Tuning a nanobody against an integrase DNA-binding domain

The target is an integrase DNA-binding domain-containing protein from the bacterial family Sphingomonadaceae, possibly just one domain of the full protein. The site is a patch of beta strands and their neighbouring loops, with a little helix alongside.

Target sequence: MLTDAAVRRIKPRDKAFKTQDMHGMYLLVQPGGGRYWRWDYRHDGKRGTVALGVYPNVSLKEARERRENARKLLEKGINPSSYGKLTRGVAAFRPEIRSPPSPTNG

Starting nanobody: QVQLVESGGGLVQPGGSLRLSCVASGFTISGYDMNWFRQAPGKEREFVAGVTYSGGRTYYADSVKGRFTVSRDDAKNTVYLQMNSLKPEDTGVYYCKRIDPFDLSELWGQGTQVTVSS

Predicted structure:
């Protein structure tokens, strides 16, 4: 449903919103301008969400490819939620250093 | 310990300027989207300005466009908010926020008070 032109024209709003593509994939647009490819899926009666990458580093075409790869992992019983953290598909010639997750948010 | 610490708030007259700083410790900001929010007493936090981790694009709430400028200095692990032409309506606690673009986790600073009053 999305086109490259439509994605380029999306403007942030005062609140976060989703712009749907297909098959449960969407672009999450933050008021601060973050644009995150996400896939909402169902598997064995459970729902989950996979991070597929960040626009514009990850194009619409690449996001669709990553969604399909995550779907294949899910069918093999592999947790696709860690897909975006482990893939080389983020055009990552720039390694990132990440803090550990907070143990509990109050 | 992972934290964000805001500074630079204070009392200023209408039309004045302030520059806020948000210093990160325990992590590097280079991989995160960084935002400013503010909260007036009795109101919800509202988005003010943001700067993305990739490409450094900036975004502003309509109420502050043309008056505020957000920037990041990844080498100093710091985000700035330059606030010009301040109005009484800008009064509130200003919070720095980190968003992880992959898992969407959020980290907030403790805030710095800005008071715009004659």
């Amino acid at each position: 449903m999305l086109t490259d032109a439509a994605v380029r024209r999306i403007k942030p709003r005062d609140k976060a919103f989703k712009t749907q593509d297909m098959h449960g994939m969407y672009l999450l647009v933050q008021p601060g301008g973050g644009r995150y490819w996400r896939w909402d899926y169902r598997h064995d009666g459970k729902r989950g969400t996979v991070a597929l990458g960040v626009y514009p580093n990850v194009s619409l075409k690449e996001a669709r490819e990553r969604r399909e790869n995550a779907r294949k992992l899910l069918e093999k019983g592999i947790n696709p939620s860690s897909y975006g953290k482990l893939t080389r598909g983020v055009a990552a010639f720039r390694p990132e250093i990440r803090s550990p997750p907070s143990p509990t948010n109050g | 310990q992972v934290q964000l610490v805001e500074s630079g708030g204070g009392l200023v007259q209408p039309g004045g300027s302030l520059r806020l700083s948000c210093v990160a410790s325990g992590f590097t900001i280079s991989g995160y989207d960084m935002n400013w929010f503010r909260q007036a007493p009795g109101k919800e936090r509202e988005f003010v300005a943001g700067v993305t981790y990739s490409g450094g694009r900036t975004y502003y709430a309509d109420s502050v466009k043309g008056r505020f400028t957000v920037s990041r200095d990844d080498a100093k692990n710091t985000v700035y908010l330059q606030m010009n032409s301040l109005k009484p309506e800008d009064t509130g606690v200003y919070y720095c926020k980190r968003i992880d673009p992959f898992d969407l986790s959020e980290l907030w600073g403790q805030g710095t008070q800005v008071t715009v009053s004659s």

The target's strands supply Gly33, Arg35, Tyr36, Arg38 and Val54, and its loops add Pro12, Pro31, Gly32, Pro56, Asn57 and Arg88. Numbering runs sequentially along each chain and follows no antibody scheme. Nothing here is measured in an experiment: structures and binding effects alike are computational predictions. Each step edits the best design so far, called the baseline, and is compared with it.

If P101V is engineered into the binder's CDR3, the target is predicted to find it a far looser partner. Pro101 rests against target Tyr36, and with valine there is no reliable model of the complex. Proline's rigid backbone may hold the loop in the shape this surface needs.

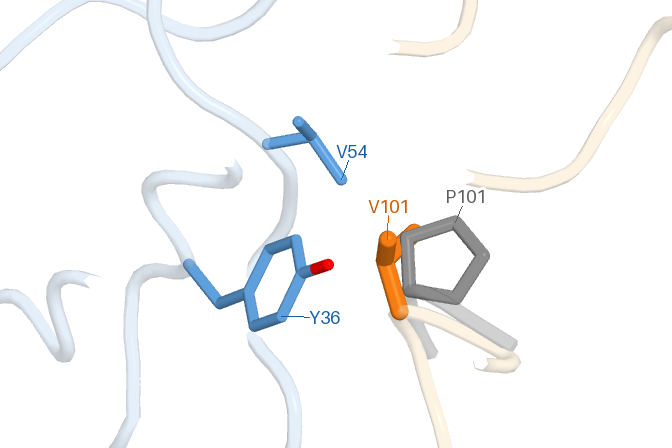
P101V laid onto the baseline pose near target Tyr36 and Val54, with the old side chain gray, the new one orange and target residues blue. Throughout, dashed lines are the polar contacts of just the one model drawn; the text goes by what most predictions agree on, which may be fewer bonds.

As for G50I in CDR2, it is expected to bind much more loosely. Gly50 only grazes target Gly32, and the isoleucine variant finds no convincing placement. There is probably too little room for a branched side chain.

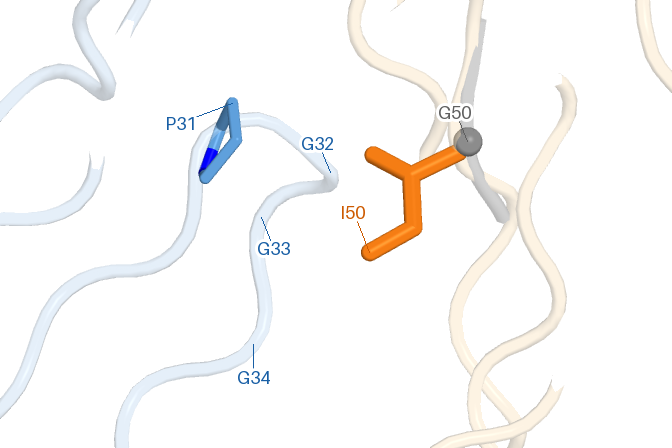
G50I laid onto the baseline pose, with target Pro31 through Gly34.

When Y59P is introduced in CDR2, the modelled complex is far weaker. The Tyr59 ring lies against target Pro12, Gly32 and Gly33, where the glycines leave backbone exposed. Proline removes that ring and may distort the binder's own backbone, and no dependable binding mode emerges.

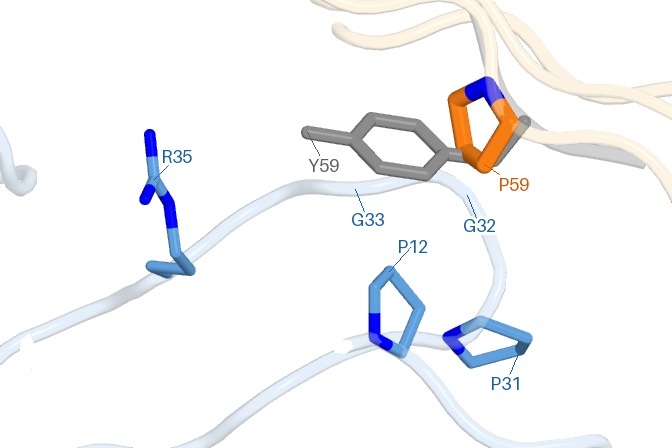
Y59P with target Pro12, Pro31, Gly32, Gly33 and Arg35.

Binding-wise, the CDR3 variant I99Y is predicted to be impaired. Like Ile99, the tyrosine touches target Tyr36, and it adds a hydrogen bond to target Arg38. But the binder shifts, and its Leu104 loses contact with that same Tyr36. The new bond apparently does not pay for the disturbed fit.

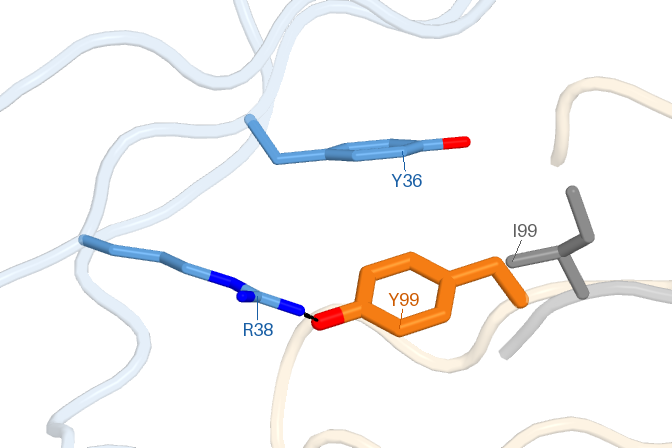
I99Y with target Tyr36 and Arg38.

With G26Y built into CDR1, the target is expected to find an essentially unchanged partner. Neither glycine nor tyrosine makes a lasting target contact here, so the ring seems to add nothing. The starting design remains the baseline.

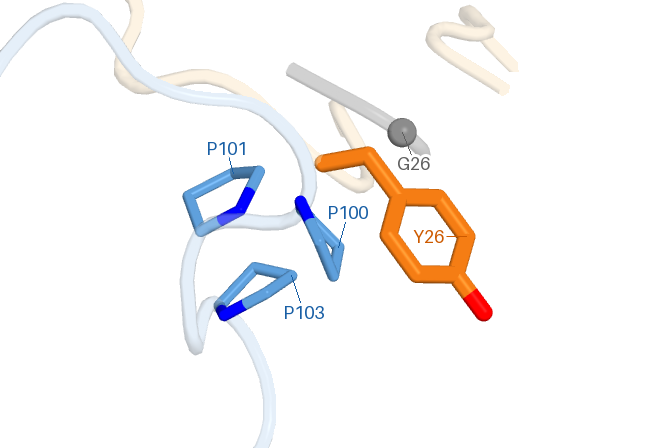
G26Y with target Pro100, Pro101 and Pro103.

In the case of P101I, predicted binding is far looser. Where proline meets target Tyr36, isoleucine leaves the complex without a trustworthy arrangement, just as valine does. Both are hydrophobic, which suggests that proline's shape matters more than greasiness alone.

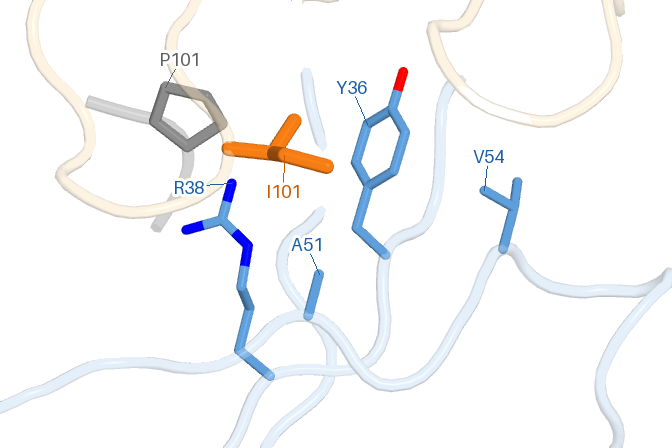
P101I with target Tyr36, Arg38, Ala51 and Val54.

When F27Q goes into CDR1, the computed complex is weaker. Neither residue holds a steady contact with the target, yet the pose moves and binder Ile99 comes away from target Tyr36. Phe27 may support the binder's loops from within.

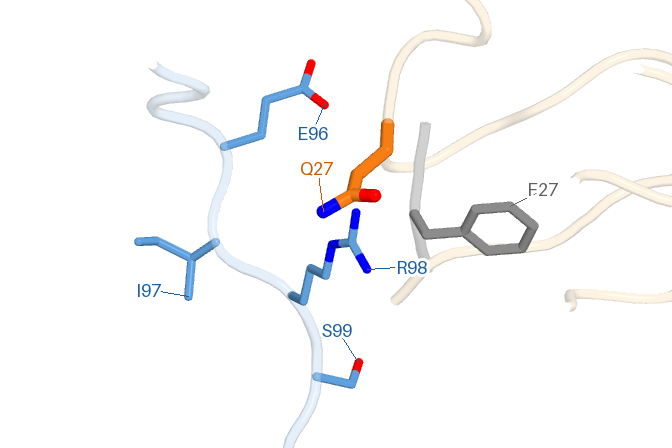
F27Q with target Glu96 through Ser99.

In predicted binding, the CDR3 variant F102Y is improved. Phe102 makes a backbone hydrogen bond to target Arg38 and leans on target Val54. Tyrosine keeps the bond and, in a shifted pose, sits against target Ala51 and Arg88 instead. Its hydroxyl may make the ring a better neighbour for arginine. F102Y joins the baseline.

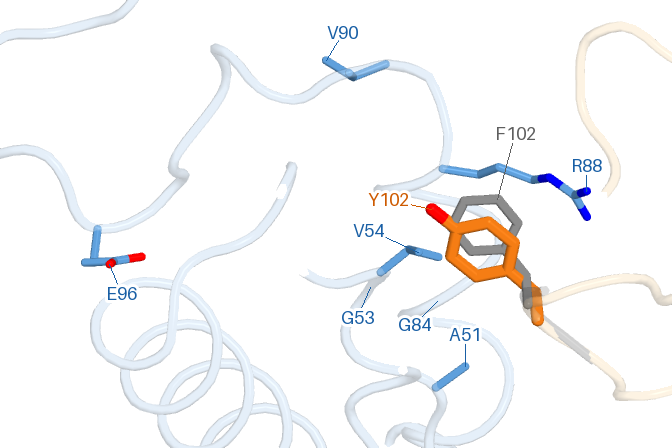
F102Y with target residues including Ala51, Gly53, Val54 and Arg88.

If Y53V and D103Y are made together, the target is predicted to find a much looser partner. In the baseline, Tyr53 of CDR2 touches target Val54, while Asp103 of CDR3 has no persistent target contact. The variant cannot be placed with confidence, and either edit could be responsible.

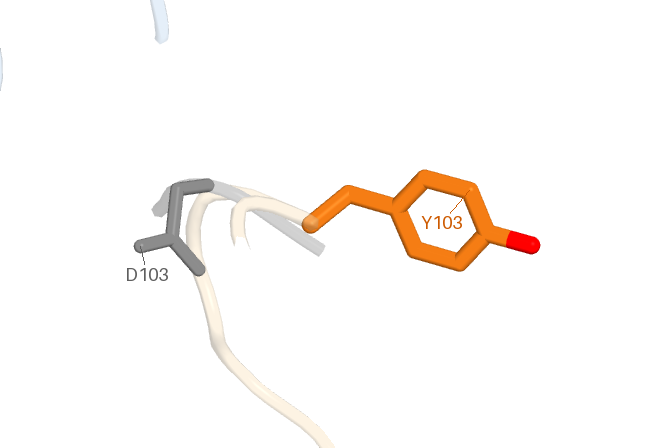
D103Y laid onto the baseline pose, with no target residue close enough to draw.

As for S54L with R57E, both in CDR2, the variant is expected to bind more tightly. Binder Ser54 hydrogen-bonds to target Asn57, and leucine trades that for hydrophobic contact with target Val54. Binder Arg57 sits near the like charge of target Arg35, and glutamate turns that into a salt bridge. Target Val54 also gains binder Tyr102 as a neighbour and loses binder Tyr53. Both edits make chemical sense, though their shares cannot be separated, and both are carried forward.

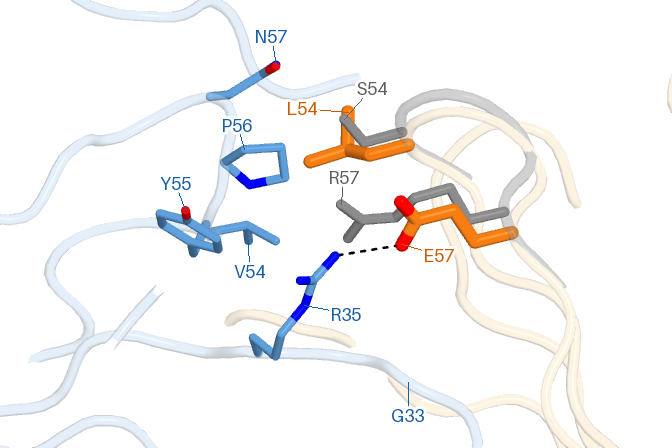
S54L and R57E with target Gly33, Arg35 and Val54 through Asn57.

When L104G is introduced in CDR3, the modelled complex is weaker. Leu104 nestles against target Leu28, Tyr36 and Arg38, whereas glycine only brushes Arg38. Binder Tyr102 also loses its backbone hydrogen bond to that arginine and its contacts with target Ala51 and Gly53. The leucine appears both to fill space and to steady its loop.

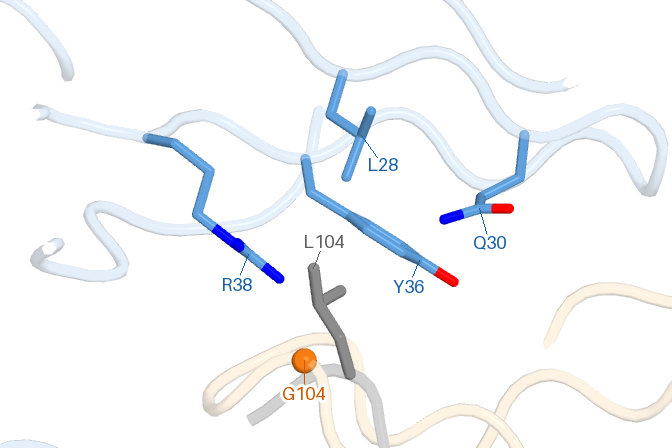
L104G with target Leu28, Gln30, Tyr36 and Arg38.

Binding-wise, the CDR1 variant N35D is computed to be improved. Asparagine and aspartate both merely skim target Gly32, so direct contact does not explain the result. Elsewhere, binder Asp33 now presses against target Tyr36 and binder Tyr53 returns to target Val54, suggesting an indirect effect. N35D enters the baseline.

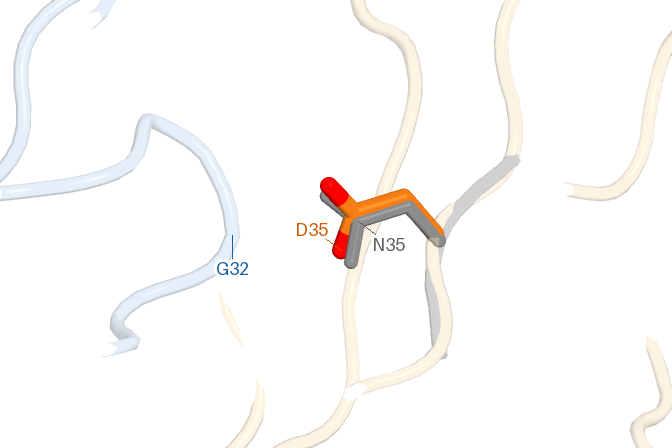
N35D with target Gly32.

If G31K and D35S are engineered into CDR1, the expected result is a far looser partner. Gly31 lightly touches target Arg88, while lysine finds no steady contact. Ser35 swaps aspartate's faint contact with target Gly32 for a hydrogen bond to the backbone of target Leu86. The pose shifts, costing the packing of binder Asp33 against target Tyr36 and of binder Tyr102 against target Val54. Neither edit can be blamed alone.

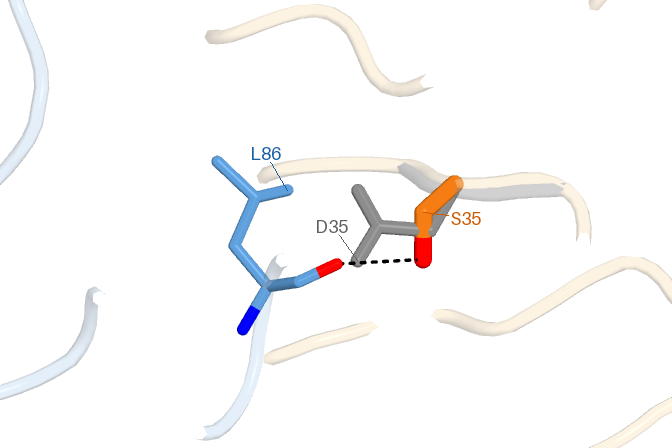
D35S with target Leu86, the baseline binder laid onto the new pose.

For G50H with D100A, predicted binding is much looser. Histidine adds bulk where Gly50 just reaches target Gly32, and alanine removes the charge with which Asp100 of CDR3 forms a salt bridge to target Arg88. No clear binding mode results, and either crowding or the lost charge pair could be the cause.

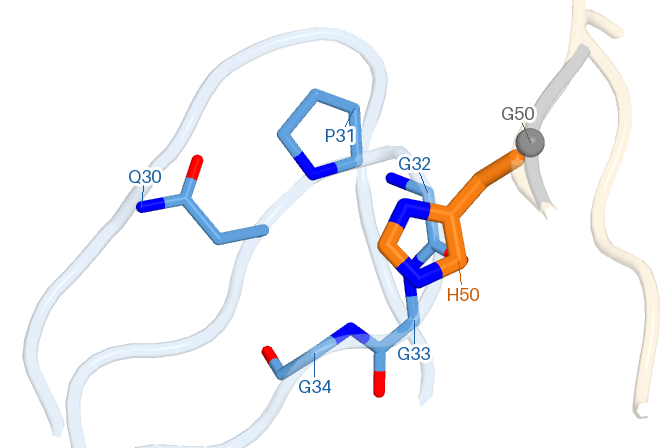
G50H laid onto the baseline pose, with target Gln30 through Gly34.

When T52S is made in CDR2, the computed complex is far weaker. Thr52 fits against target Gly33, while serine keeps no stable contact. The two differ by just a methyl group, which may be what closes the gap to a target residue that has no side chain.

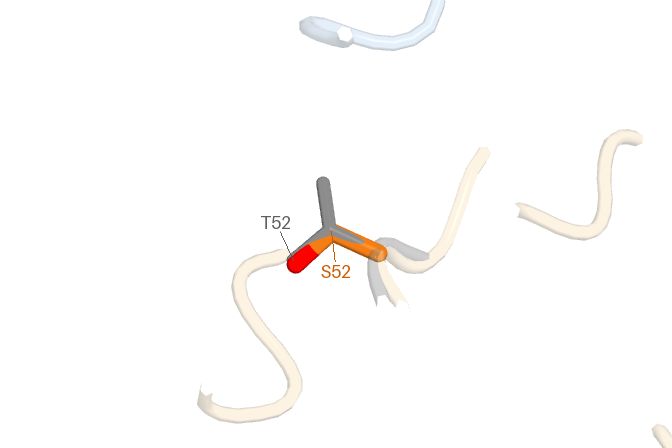
T52S with the baseline binder laid onto the new pose and no target residue close enough to draw.

In modelled binding, the Y59F variant is about unchanged. Phenylalanine covers target Pro12, Gly32 and Gly33 just as tyrosine does, implying that the ring does the work and the hydroxyl is dispensable. The baseline keeps Tyr59.

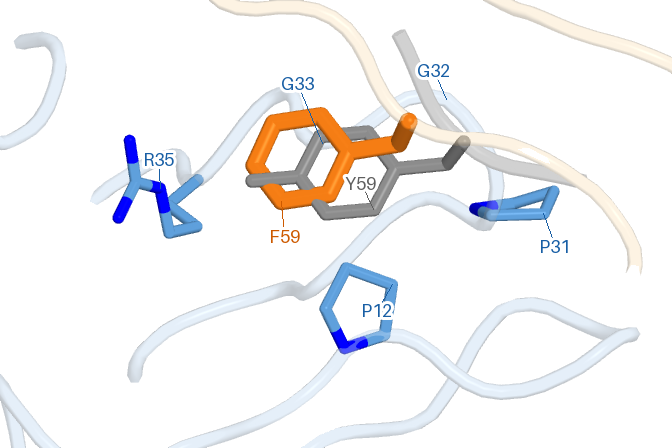
Y59F with target Pro12, Pro31, Gly32, Gly33 and Arg35.

If L54K is put into the binder, the target is predicted to find it a looser partner. Leucine lies across target Val54, Pro56 and Asn57, while lysine scarcely reaches that asparagine. Binder Pro101 gains a backbone hydrogen bond to target Arg38, but binder Tyr102 leaves target Val54. A flexible, charged side chain seems a poor match for this largely nonpolar patch.

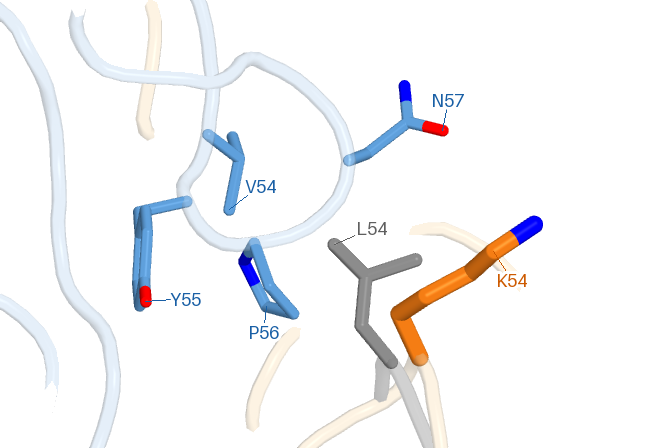
L54K with target Val54 through Asn57.

As for D33E with I99P, the variant is expected to bind far more loosely. Asp33 of CDR1 hydrogen-bonds to and rests against target Tyr36, and Ile99 contacts target Gln30 and Tyr36. With both changed, the binder has no credible docked position. Glutamate may be too long, or proline may bend CDR3, but this step cannot tell which.

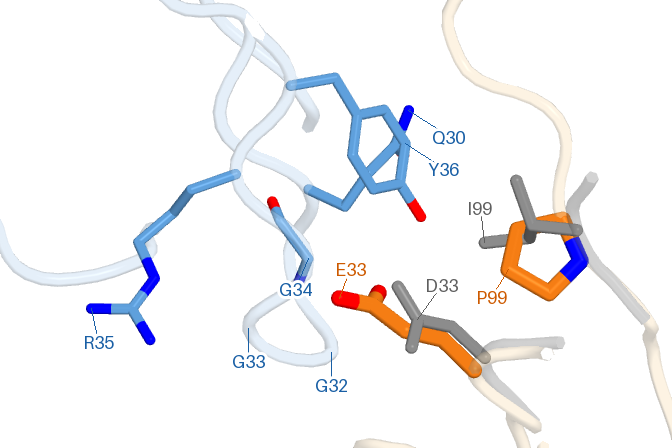
D33E and I99P laid onto the baseline pose, with target Gln30 and Gly32 through Tyr36.

The best design overall carries N35D, S54L, R57E and F102Y. It is predicted to be a far better binder than the start, and its interface is modelled with confidence.

Final nanobody: QVQLVESGGGLVQPGGSLRLSCVASGFTISGYDMDWFRQAPGKEREFVAGVTYLGGETYYADSVKGRFTVSRDDAKNTVYLQMNSLKPEDTGVYYCKRIDPYDLSELWGQGTQVTVSS

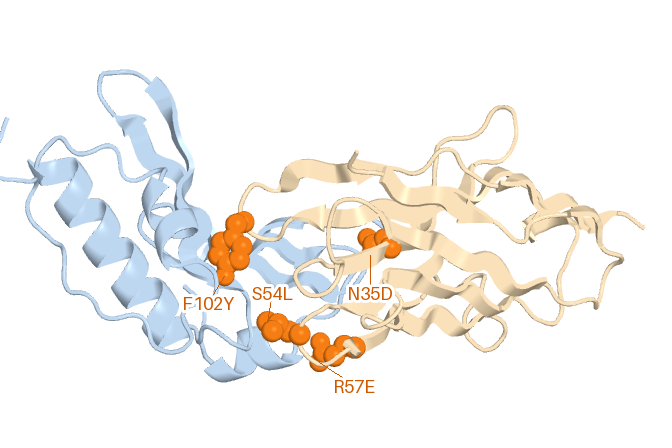
The whole final complex, with the target pale blue, the binder pale orange and the side chains that differ from the start as orange spheres.

The predictions favor a binder that surrounds target Tyr36 with a hydrogen-bonding Asp33 and the nonpolar Ile99, Pro101 and Leu104. They prefer tyrosine to phenylalanine at binder position 102, where it makes a backbone hydrogen bond to target Arg38 and covers target Ala51, Gly53, Val54 and Arg88. The favored design also answers the target's positive charges with acids, pairing Glu57 with target Arg35 and Asp100 with target Arg88.

Over the target's Pro31 to Gly33 stretch, the models favor close packing from framework Phe47, from Thr52 with its methyl group, and from either tyrosine or phenylalanine at 59. Binder Tyr53 and Leu54 give hydrophobic cover to target Val54, while binder Asp35 and Phe27 seem to help indirectly. The changes to avoid, by these predictions, are bulk at binder Gly50, branched replacements for Pro101, proline at 59, tyrosine at 99, lysine at 54, and trimming Thr52 or Leu104. A new hydrogen bond is unlikely to be worth having if it disturbs the packing around target Tyr36.